# Side-chain replacements in a minibinder against an Nmd3 N-terminal domain-containing protein

Target, Nmd3 N-terminal domain-containing protein: MTGPKHNEYFEGILQLRNPSNKLIDTAIKEIEKKEDANIAKVKKVANGVDIYISSQRFLRTLGNKLQSQFGGQLITSTKLHTKHRLTSRELYRVNVLFRLPNFKKGDVITYRGDKIKIIAMHKNVLAKDVKTGKKLHLNFKDIK

Starting binder: NGLPPMSPEQERLYEIALEEARRIRRENPDAPMQEVYLMAKDYAFRVGKKLGLEHVLSRYVLLRVNIALGEDDE

All structures and outcomes here are computed predictions about the interface, not measurements.

## 1. G2W

The starting binder served as the first reference. Its G2, in the N-terminal loop, made a backbone-to-backbone hydrogen bond with target A46. Predicted affinity after G2W was reduced. The variant could not be placed reliably on the target, perhaps because tryptophan restricted a backbone shape that glycine adopts easily.

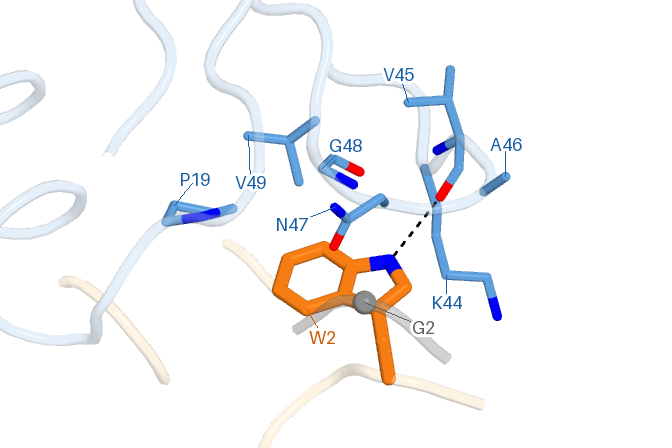
G2W near target K44, A46 and G48, with the old side chain gray, the new one orange and target residues blue. These views use one predicted model apiece and draw its polar contacts as dashes; the text goes by what most predictions agree on, which may be fewer bonds.

## 2. P32F/Q34N

Binder loop residue P32 grazed target G3, while Q34, in helix 2, had no consistent partner. This variant's predicted affinity was similar to that of the reference, which was retained. F32 brushed target P4 and N34 hydrogen-bonded to target N7, apparently with little net benefit.

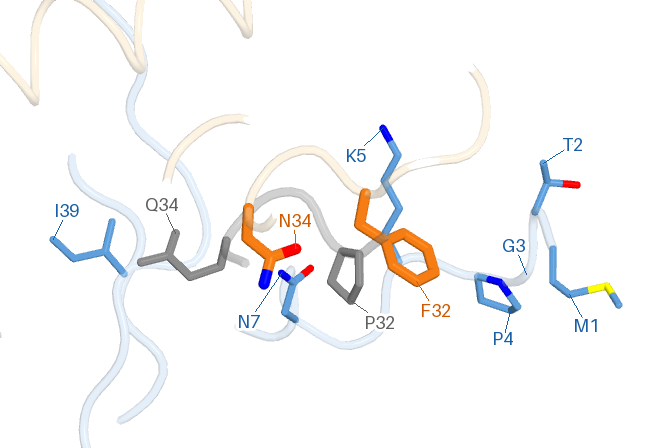
P32F/Q34N with target G3, P4 and N7.

## 3. L3S/M33W

Binder loop residue L3 rested against target K44 and G48; M33, in helix 2, made no lasting contact. L3S/M33W severely compromised predicted affinity and was discarded. No dependable binding arrangement emerged. Serine may have removed useful nonpolar packing, or tryptophan may have been too bulky, but the pair did not separate these possibilities.

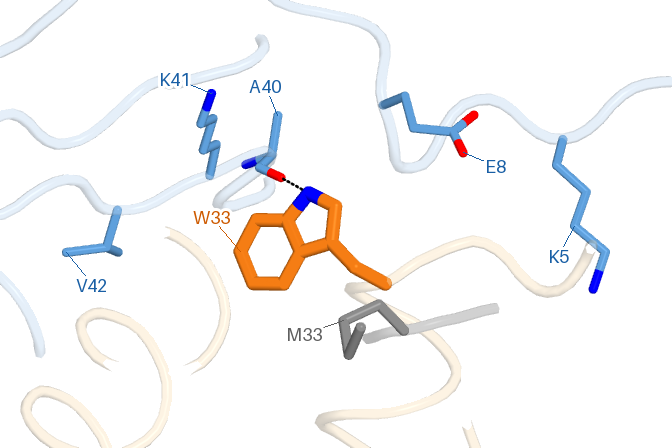
M33W near target K5, E8, A40 and V42.

## 4. Q34N/L38R

Both replacements fell in binder helix 2, where neither Q34 nor L38 consistently touched the target. The predicted outcome for binding was an improvement, and the variant became the reference. N34 only skimmed target T2 and G3, and R38 found no regular partner, so the contacts did not explain the gain.

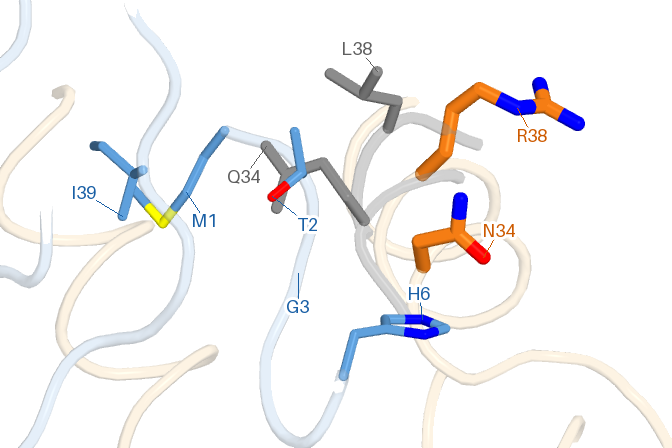
Q34N/L38R with target T2, G3, H6 and I39.

## 5. N34T/I67D

Binder N34 lightly touched target T2 and G3, while I67, in helix 3, lay against target V42 and K44. Modelled affinity after N34T/I67D was reduced, and the reference stood. The variant had no well-defined placement. Putting a charged aspartate against valine was a plausible cost, although its effect was not isolated.

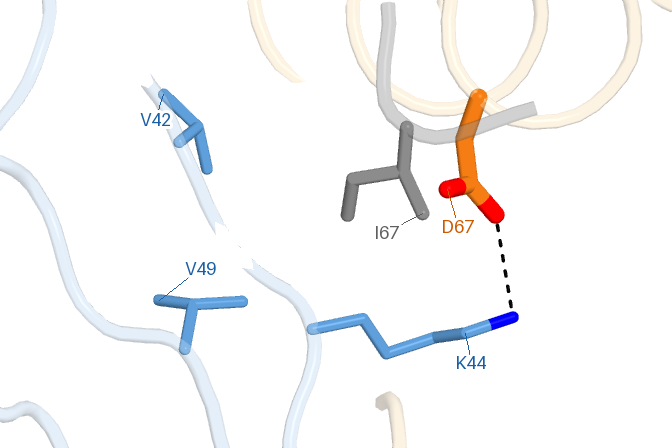
I67D beside target V42, K44 and V49.

## 6. Y37F/L63F

Y37, in binder helix 2, contacted target M1, and L63, in helix 3, nestled among target M1, I24, I28 and V42. Variant Y37F/L63F had far lower predicted affinity than the reference and was dropped. Its position on the target was uncertain. Phenylalanine may have fitted the leucine's hydrophobic site poorly, though losing the tyrosine hydroxyl could also have mattered.

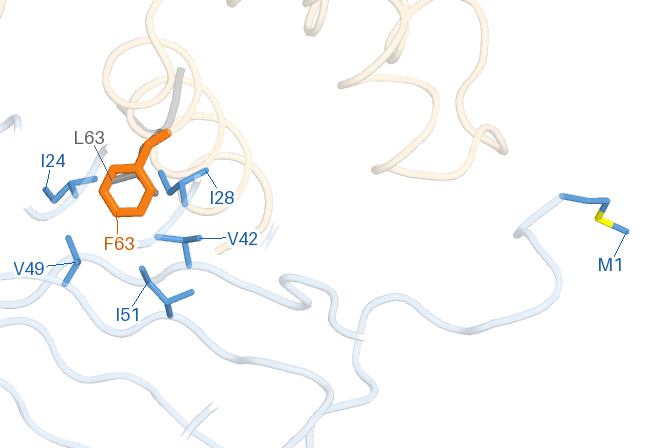
L63F among target I24, I28, V42, V49 and I51.

## 7. N34M

Binder N34, in marginal contact with target T2 and G3, was replaced alone. N34M weakened predicted binding and was not kept. The binder shifted, and M34 settled against target N38 and I39. In this reference, the new packing presumably did not repay the cost of moving.

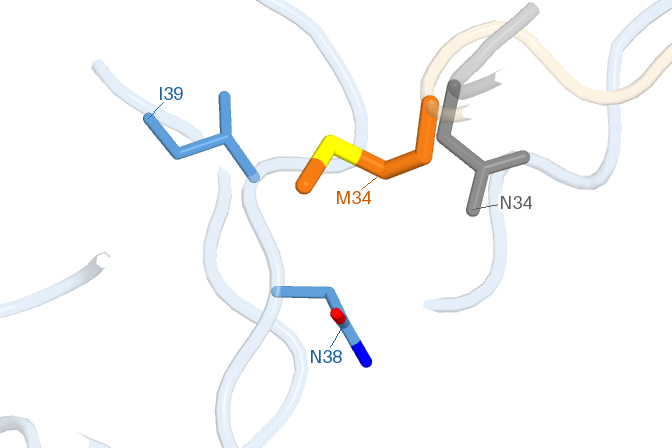
N34M near target N38 and I39, with the old binder superimposed on the new pose.

## 8. L3M/Y60F

Binder L3 lay against target K44 and G48. Y60, in helix 3, touched target N21 and I24 and made a backbone hydrogen bond to target D25. The computed outcome of L3M/Y60F was a decline in binding, leaving the reference in place.

F60 preserved the tyrosine's contacts, and M3 kept the leucine's while also reaching target I24. The contacts therefore offered no clear reason for the loss.

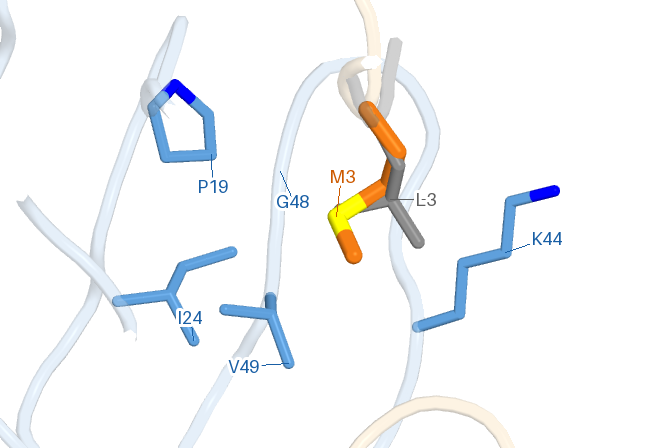
L3M with target I24, K44 and G48.

## 9. M33L/R59N

In the reference, binder M33 leaned on target P4. R59, in helix 3, lay along target D25, I28 and K29, with a backbone hydrogen bond to D25 and a salt bridge to E32. Predicted affinity after M33L/R59N was reduced, so neither replacement was kept.

L33 grazed target N7. N59 added a hydrogen bond to the backbone of target D25 but no longer reached K29 or E32. Elsewhere, binder P32 met target N7, binder K41 formed a salt bridge with target E32, and binder D73 approached the like-charged target E8. Losing arginine's reach and charge was one likely contributor among these changes.

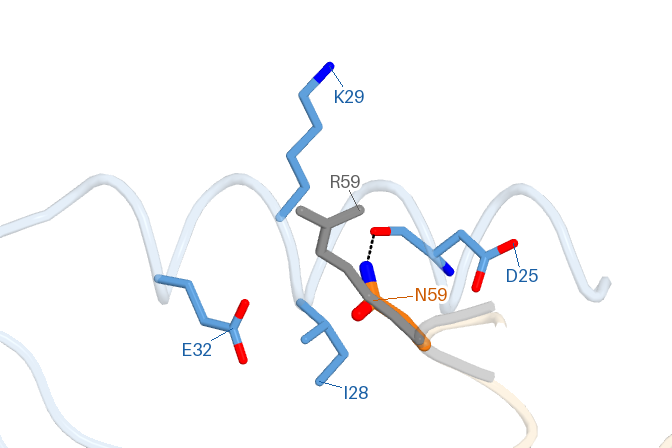
R59N facing target D25, I28, K29 and E32.

## 10. Y60D/L69I

In binder helix 3, Y60 covered target N21 and I24 and bonded through its backbone to D25, whereas L69 had no regular partner. This variant's expected affinity was far lower than the reference's, and it was rejected. No convincing complex was obtained. Aspartate would remove aromatic packing and put negative charge near target D25, making Y60D the likelier, though unproven, cause.

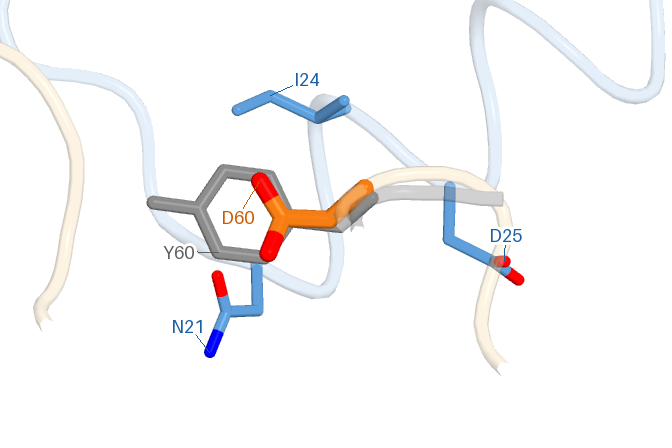
Y60D beside target N21, I24 and D25.

## 11. N34T/E74S

Binder N34 skimmed target T2 and G3, and the binder's C-terminal E74 made no persistent contact. N34T/E74S left predicted affinity about the same, and the reference was retained. Neither new residue engaged the target steadily. Tolerance of threonine here suggested that I67D had been the main problem in variant 5.

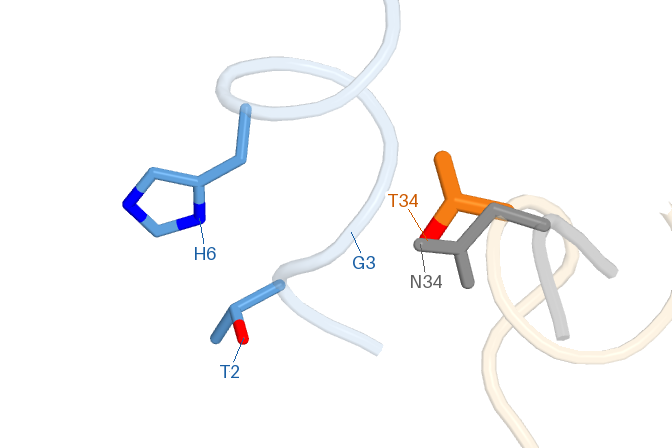
N34T near target T2, G3 and H6.

## 12. L63D/D73N

Both replacements lay in binder helix 3, where L63 sat among target M1, I24, I28 and V42, and D73 lacked a stable contact. The predicted outcome was a large decline in binding, and the variant was set aside. It had no reliable placement. Burying aspartate among nonpolar side chains strips away its water without supplying polar partners, so L63D was the more plausible cause.

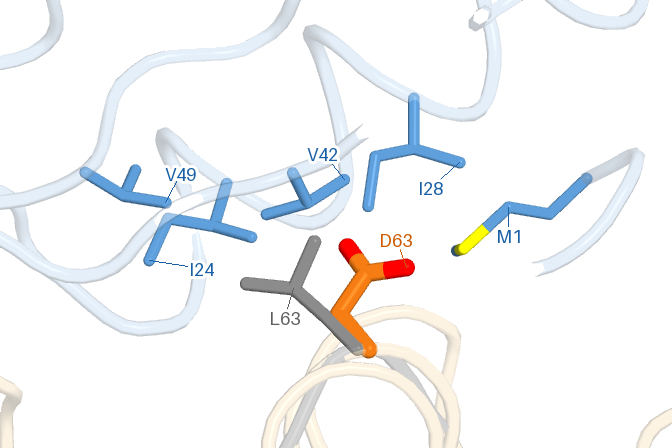
L63D near target I24, I28 and V42, with the variant superimposed on the earlier design's pose.

## 13. E11Q/N66M

E11, in binder helix 1, had no consistent target contact, while N66, in helix 3, rested on target G3 and P4. Predicted affinity after E11Q/N66M was greatly improved. Both replacements joined Q34N/L38R in the new reference.

The binder shifted, and M66 packed against target I39 and V42. Binder N34 now touched and hydrogen-bonded to target N38, and binder Y37 hydrogen-bonded to target E32. Methionine probably extended the hydrophobic face of helix 3 onto the target's nonpolar surface. Q11 still lacked a partner, but an indirect contribution could not be excluded.

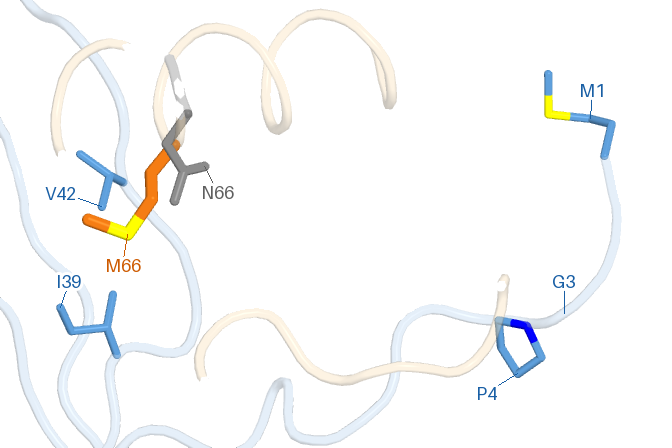
N66M with target G3, P4, I39 and V42.

## 14. K41R

K41, in binder helix 2, formed a salt bridge with target E32. Variant K41R was similar to the reference in predicted affinity and was not adopted. Arginine made the same bridge, suggesting that either positive side chain could serve.

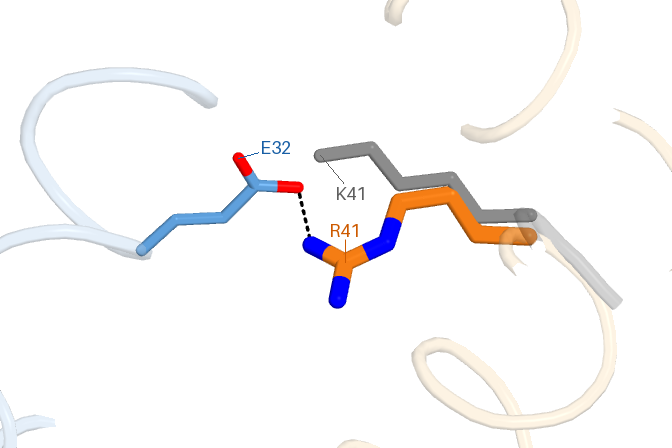
K41R opposite target E32.

## 15. R59Y/E74K

Binder R59 ran along target D25, I28, K29 and E32, bonding through its backbone to D25 and forming a salt bridge with E32. Binder E74 brushed target K43. R59Y/E74K compromised modelled affinity, and the reference stood.

Y59 retained the packing and backbone bond but not the salt bridge. K74 had no steady partner, and binder N34 lost its packing against target N38. As in variant 9, the decline pointed toward a role for arginine's charge, though neither variant tested it alone.

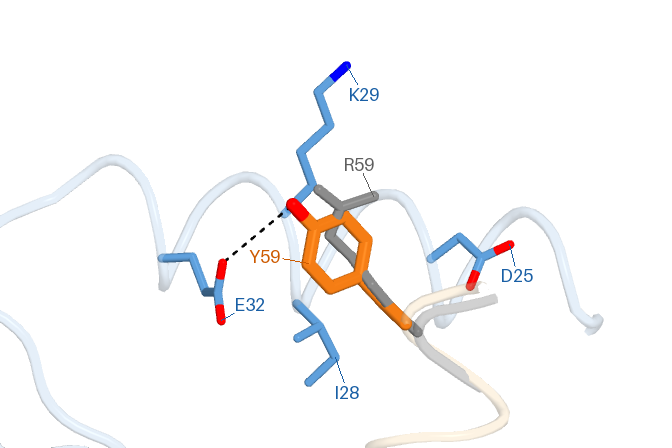
R59Y along target D25, I28, K29 and E32.

## 16. N34M

Binder N34 now lay against target N38, hydrogen-bonding to it and to the backbone of target I39. The predicted outcome of N34M was an improvement in binding, and this variant became the reference.

M34 packed against target I31, E32, N38 and I39 and made a backbone hydrogen bond to N38. Binder M33 gained its own backbone bond to target N38 and contact with I39. Binder Y37 reached target I28, while binder P4 left target S20.

The same replacement had lost ground in variant 7. The shift accompanying E11Q/N66M had probably positioned helix 2 where a long nonpolar side chain could be useful.

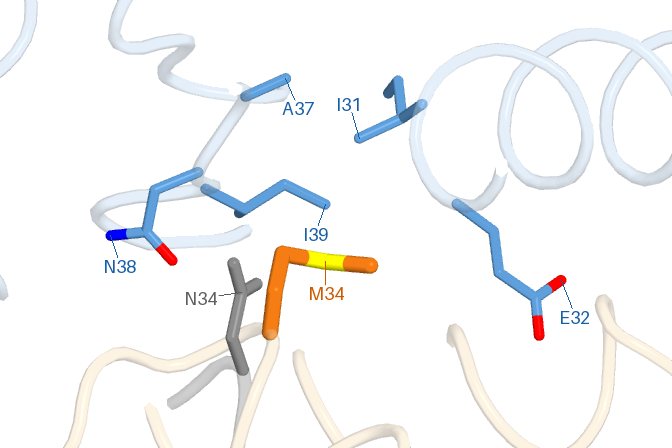
N34M among target I31, E32, N38 and I39.

## 17. A31V

Binder loop residue A31 made only glancing contact with target N7. Predicted affinity after A31V was essentially unchanged, and alanine was kept. Valine touched target N7 just as lightly, suggesting a position too peripheral for a little extra bulk to matter.

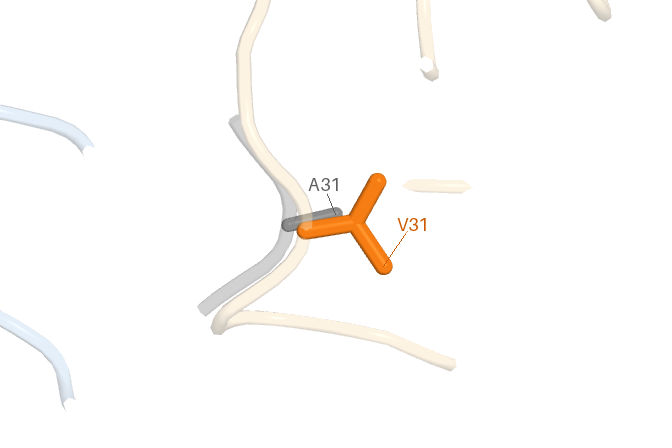
A31V, with no target residue close enough to be drawn.

## 18. M34L

Binder M34 contacted target I31, E32, N38 and I39, with a backbone hydrogen bond to N38. Variant M34L had similar predicted affinity to the reference, which was retained. L34 kept the packing against target I31, N38 and I39, but the E32 contact disappeared, as did the backbone bonds from binder positions 33 and 34 to target N38. The shared packing seemed to matter more than those bonds.

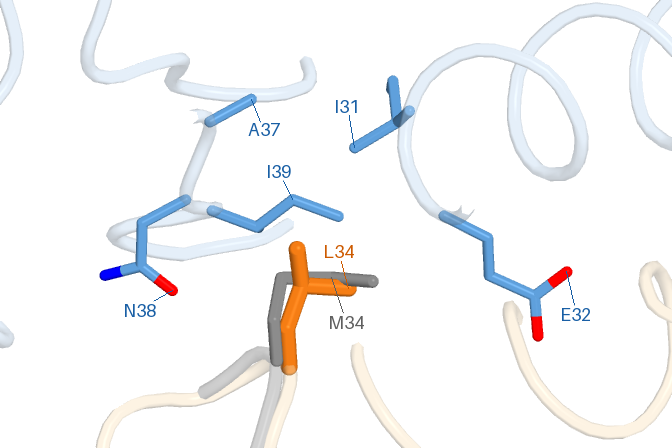
M34L among target I31, E32, N38 and I39.

## What the predictions favor for this target

The best design was variant 16, which carried E11Q/Q34M/L38R/N66M relative to the start and was predicted to bind far better.

Final binder: NGLPPMSPEQQRLYEIALEEARRIRRENPDAPMMEVYRMAKDYAFRVGKKLGLEHVLSRYVLLRVMIALGEDDE

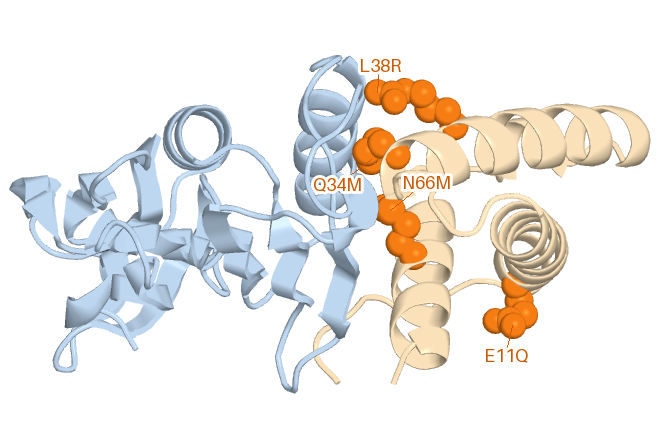
The final complex, with the target pale blue, the binder pale orange and side chains that differ from the start as orange spheres.

The predictions favored a hydrophobic face on binder helix 3: L63 against target I24, V42 and V49, M66 against target I39 and V42, and I67 against target V42 and K44. Binder Y60 on target I24, and binder L3 on target K44 and G48, extended this surface and were best left as they were.

With E11Q/N66M in place, the predictions also favored methionine or leucine at binder position 34, facing target I31, N38 and I39. The neighboring acidic surface suited positive side chains. Binder R59 formed salt bridges with target D25 and E32, and either lysine or arginine at binder position 41 paired with target E32. Binder Y37 hydrogen-bonded to that same glutamate, and binder R38 to its backbone.

The predictions disfavored tryptophan at binder position 2. They also disfavored variants with aspartate at 60, 63 or 67, phenylalanine at 63, serine at 3, or asparagine or tyrosine at 59, although each of these came with a second replacement. Overall, they favored well-fitting aliphatic side chains on the target's nonpolar surface, bordered by positive charges that could reach target D25 and E32.